User: The target is large ribosomal subunit protein bL21 from Rickettsia felis.

Target sequence: MFAVIKAGGKQYKVDRNSIIKVEKIDGELGSKIQFDQILMIGEYSKPSFIGTPIVKGAVVTAEITNQLKDNKIIVFKKKRRKNYRRKAGHRQELTELKILDITKQ

Starting nanobody, numbered sequentially: EVQLVESGGGLVQPGGSLTLSCAASGSIDNMEFMAWYRQAPGKKRELVAGIISSGSRNYMDSVKGRFTISRDNAKNSVYLQMNSLRAEDTAVYYCAALVFGGENANELALYWGQGTLVTVSS

Model: All structures and binding outcomes here are computed, without experimental support.

User: What do I52E and N58L do in the binder's CDR2?

Model: This variant is predicted to bind more weakly. Originally, I52 rests against target M40 and S48, while N58 touches target I50 and hydrogen-bonds to the S48 backbone. The new pose is uncertain, but burying a charge or removing that bond could be costly.

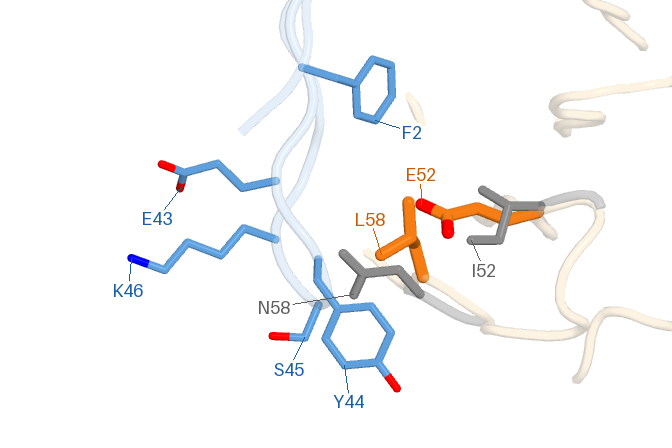
I52E and N58L near target F2 and E43 to K46, with old side chains gray, new ones orange and target residues blue. Throughout, dashed lines are the polar contacts of just the one model drawn; the discussion ignores those that don't recur across predictions.

User: And I52L with N106H?

Model: Predicted affinity is about unchanged. Leucine keeps position 52 hydrophobic, and histidine could preserve the backbone pairing between CDR3's N106 and target K13, though no reliable pose confirms this.

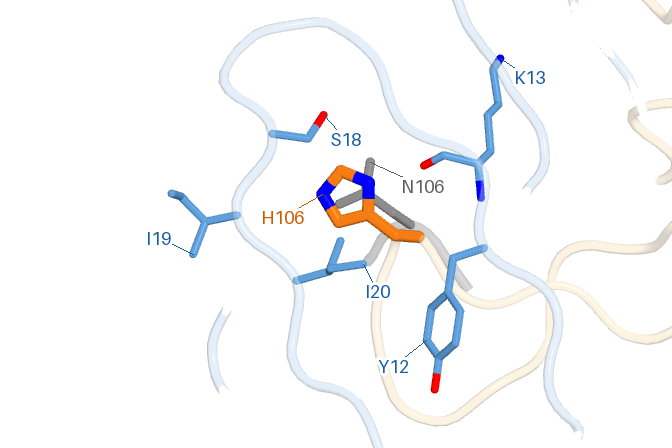
N106H beside target Y12, K13 and I20.

User: What about F33V, G50M, S56Y and L108F?

Model: Together they are expected to hurt. Binder F33 covers target M40 and I50, and L108 lies against target V4, Q11 and K13. Shrinking F33 while enlarging three other residues may spoil the fit, but the new contacts are unresolved.

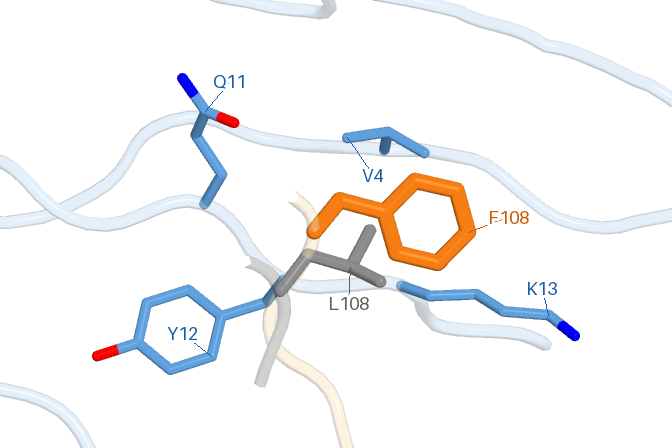
L108F beside target V4 and Q11 to K13.

User: How do G102A and A109T fare?

Model: Predicted binding stays much the same. Both are peripheral in CDR3: G102 has no steady partner and A109 only grazes target Q11. The variant cannot be placed reliably, and the starting design remains the incumbent.

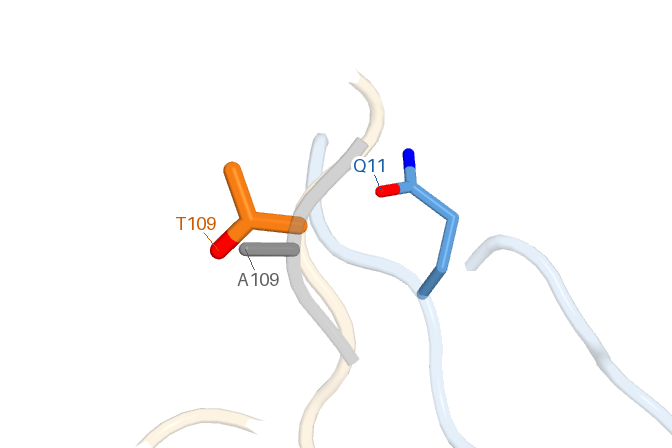
A109T beside target Q11.

User: What happens with E32F and S56G?

Model: Predicted affinity increases greatly, making this the incumbent. In CDR1, E32 forms a salt bridge with target K13, whereas F32 lies against both K13 and target F2. Position 56 stays marginal. Burying nonpolar surface plausibly outweighs losing that bridge, binder N58's hydrogen bond and binder E103's bridge to target K10, though neither edit is isolated.

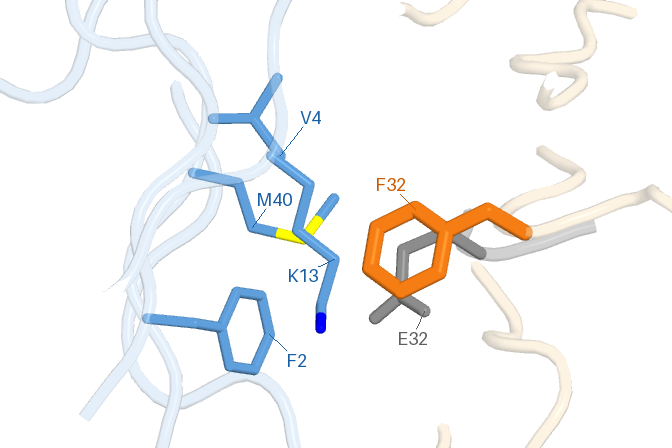
E32F among target F2, V4, K13 and M40.

User: And N58Y, F100W, L108D and A109L?

Model: This is expected to be a far weaker binder, with no dependable pose. In the incumbent, N58 meets target I50 and F100 meets target K13. L108D puts a charge where leucine covers target V4, one possible cause among the four edits.

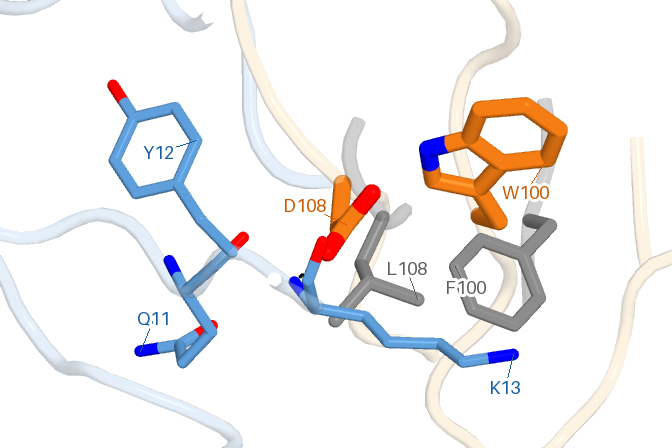
L108D and F100W near target Q11, Y12 and K13.

User: What do R57V and N104Q do?

Model: They are predicted to boost binding slightly, and both carry forward. Q104 keeps the hydrogen bond to target K21's backbone and also leans against that residue, perhaps through its longer reach. Position 57 just brushes target P47 either way.

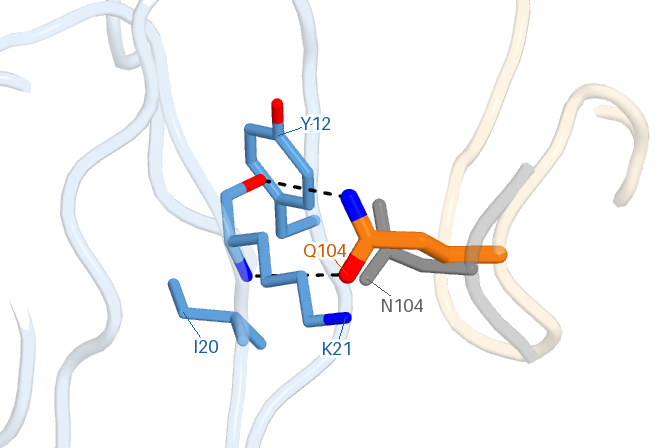
N104Q beside target Y12, I20 and K21.

User: How about F33A, L98W, N106H and L108V?

Model: Predicted affinity probably decreases, so the incumbent stays. W98 engages target M40 and I50 where leucine makes little contact, and H106 adds target I20. However, A33 loses target I50, V108 loses target V4 and K13, and binder F32 leaves target F2. These losses may outweigh the gains.

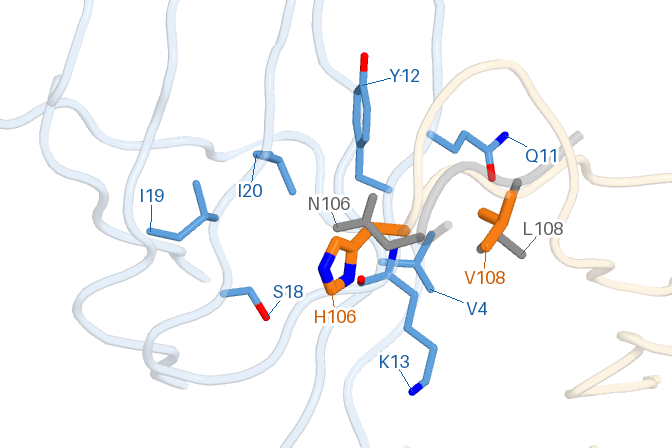
N106H and L108V near target V4, Q11, K13 and I20.

User: And F33V with E103V?

Model: No real change in binding is predicted, and neither edit is kept. V33 holds target M40 but releases I50, suggesting that a smaller hydrophobic residue can suffice. E103 has no steady contact to lose in this incumbent, and V103 merely skims target K72.

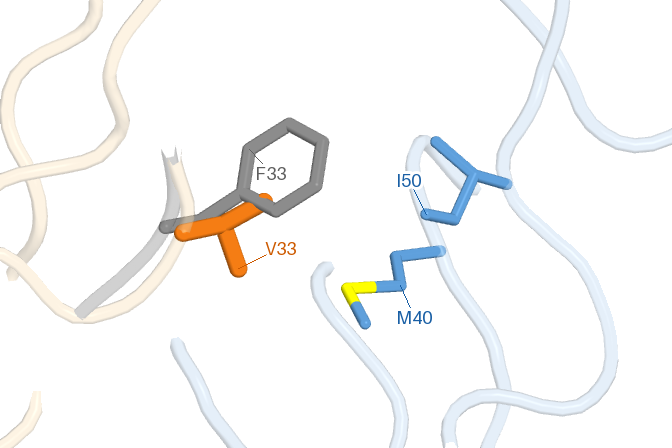
F33V beside target M40 and I50.

User: What about V57T and Q104D?

Model: The variant is predicted to bind about as well as the incumbent, which stays. D104 retains the bond to target K21's backbone while its packing moves to target Y12 and I20. T57 remains on the fringe.

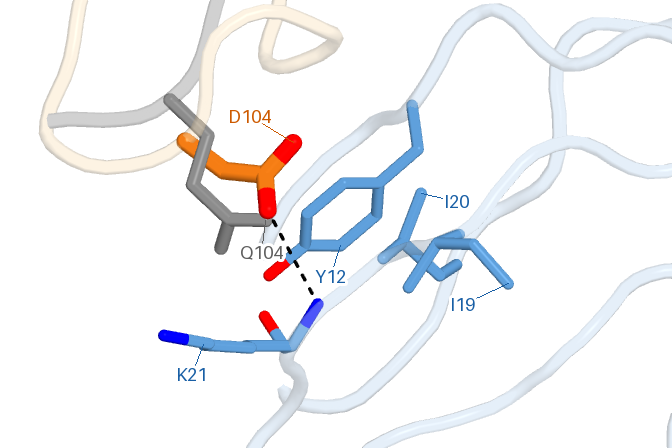
Q104D beside target Y12 and I19 to K21.

User: How do F33G, V99A, N106H and L108V fare?

Model: They are predicted to diminish binding sharply. Glycine removes the side chain covering target M40 and I50 and may loosen CDR1, while V99 has no steady target contact to lose. Without a trustworthy pose, the cause remains uncertain.

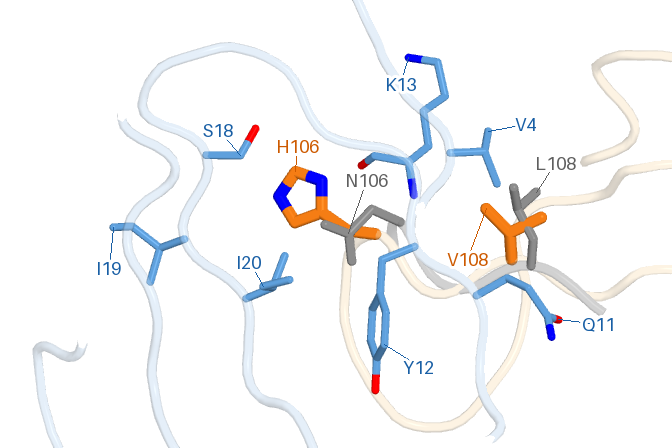
N106H and L108V near target Q11 to K13 and S18 to I20.

User: And V57T, Q104D, N106H and L108V?

Model: This combination is expected to hurt. H106 and V108 keep their backbone bonds to target K13 and Q11, but the pose shifts. Binder F33 and L47 both lose target I50, and binder F32 loses target M40, so poorer hydrophobic coverage may be responsible.

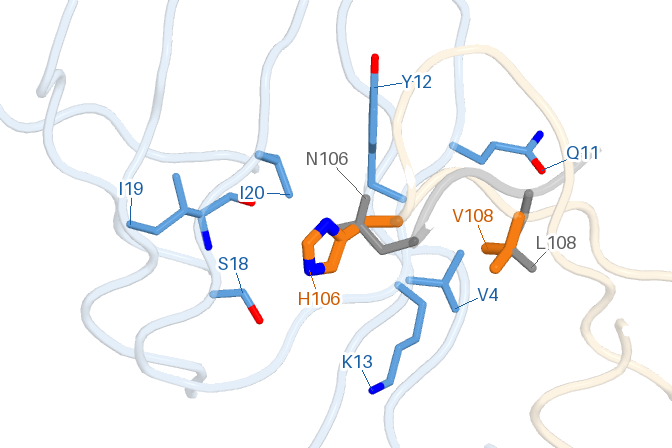
N106H and L108V beside target V4, Y12, K13 and I19.

User: What about L98W, Q104D, N106H and L108V?

Model: This variant is predicted to bind more tightly and becomes the incumbent. Where L98 only brushes the target, W98 sits against its V4, Q11 and L39. D104 meets target Y12 and I20, H106 hydrogen-bonds to target I19's backbone, and V108 trades target V4 for Y12. Binder E103 regains its bridge to target K10.

The preceding variant differs only at 98 and peripheral 57, which points to tryptophan filling spare room. Context seems to matter, since W98 also appears in the probably unfavorable F33A variant.

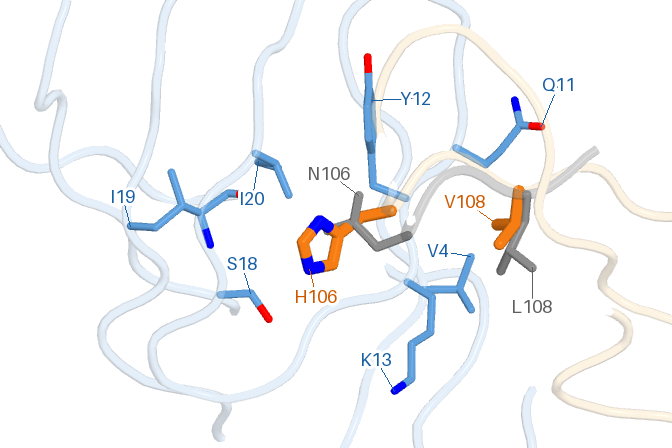
N106H and L108V among target Q11 to K13, I19 and I20.

User: What do I52Y and W98N do?

Model: Predicted affinity decreases steeply. The incumbent's I52 touches target F2 and Y44, where tyrosine may crowd. Small, polar asparagine is unlikely to replace tryptophan against target V4 and L39. Both are inferences, as the new pose is unreliable.

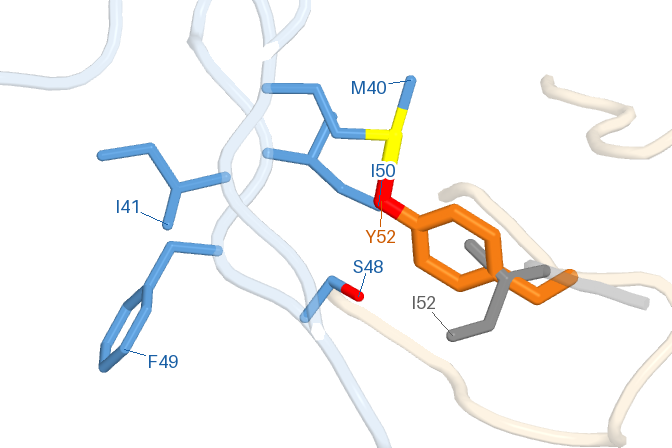
I52Y near target M40, I41 and S48 to I50.

User: And F32Y, G56Q, W98L and H106W?

Model: A much weaker binder is expected, and its placement is unclear. The edits add a hydroxyl near target F2 and V4, shrink position 98, and put a larger ring by target K13 and I20. Any of these could contribute.

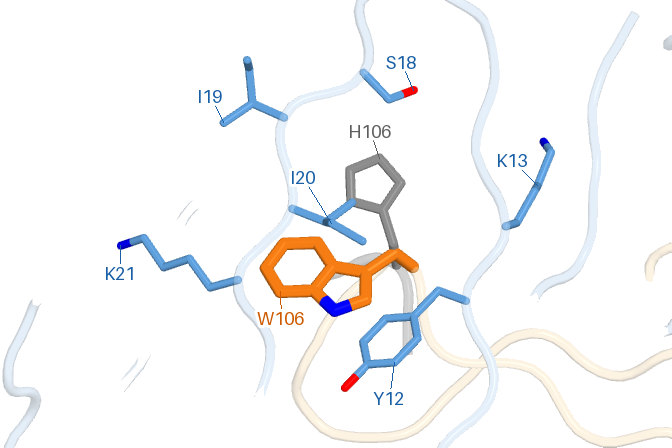
H106W beside target Y12, K13 and S18 to K21.

User: How about M31I, I52F, W98M and G101S?

Model: They are expected to hurt considerably. M98 touches target M40 instead of V4, Q11 and L39, and F52 swaps target Y44 for P47. Binder F32 loses target F2 and V4, and binder K44 approaches the like-charged target K56. Positions 31 and 101 make no steady contact, so the edits at 52 and 98 are likelier causes.

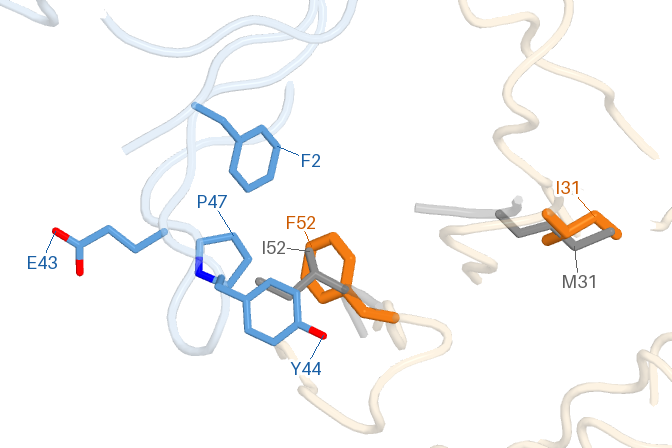
I52F and M31I with target F2, E43, Y44 and P47.

User: What happens with N58Y, F100D, V108L and A109T?

Model: The variant is predicted to bind far more weakly. D100 forms a salt bridge with target K13, replacing phenylalanine's packing there. Y58 loses target P47, L108 regains target V4 but loses Y12, and binder W98 leaves target Q11. The new charge pair apparently cannot offset the rearranged packing.

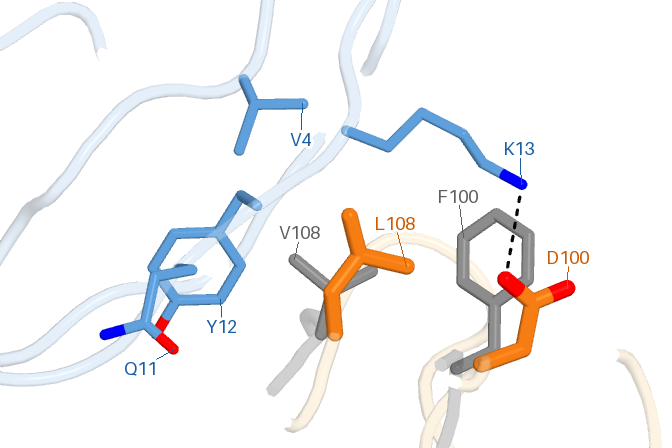
V108L and F100D beside target V4 and Q11 to K13.

User: Which design comes out best overall?

Model: The incumbent carrying E32F, S56G, R57V, L98W, N104D (by way of Q104), N106H and L108V. It is predicted to bind far more tightly than the start, with a confidently modelled interface.

Its sequence: EVQLVESGGGLVQPGGSLTLSCAASGSIDNMFFMAWYRQAPGKKRELVAGIISSGGVNYMDSVKGRFTISRDNAKNSVYLQMNSLRAEDTAVYYCAAWVFGGEDAHEVALYWGQGTLVTVSS

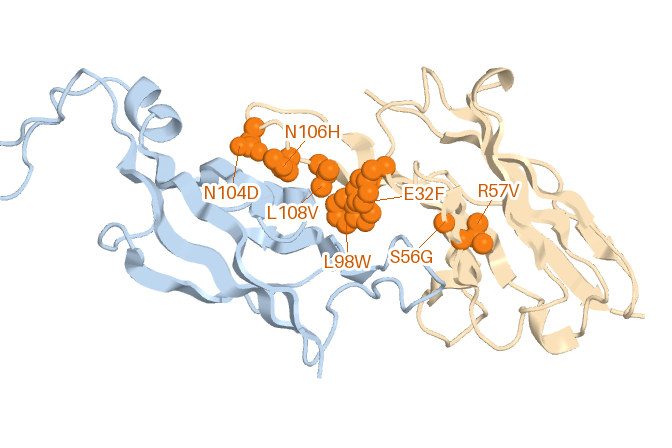
The final complex, with the target pale blue, the binder pale orange and side chains that differ from the start as orange spheres.

User: What does this target want from a binder?

Model: The predictions favor nonpolar coverage of its strands and nearby loop: aromatic F32 against target F2, V4 and K13, bulky W98 against target V4, Q11 and L39, and F33 over target M40 and I50. Binder L47 and N58 also cover I50, aliphatic I52 meets target F2 and Y44, and F100 lies along target K13.

They also favor backbone pairing from binder H106 and V108 to target K13 and Q11, with valine or leucine at 108. A polar residue at 104 bonds to target K21's backbone, while the binder's acidic E103 and E107 pair with target K10.

The predictions argue against charged or aromatic residues at binder 52 or 108, alanine or glycine at 33, aspartate at 100, and shrinking W98. Those edits all come in combinations, so each warning is an inference.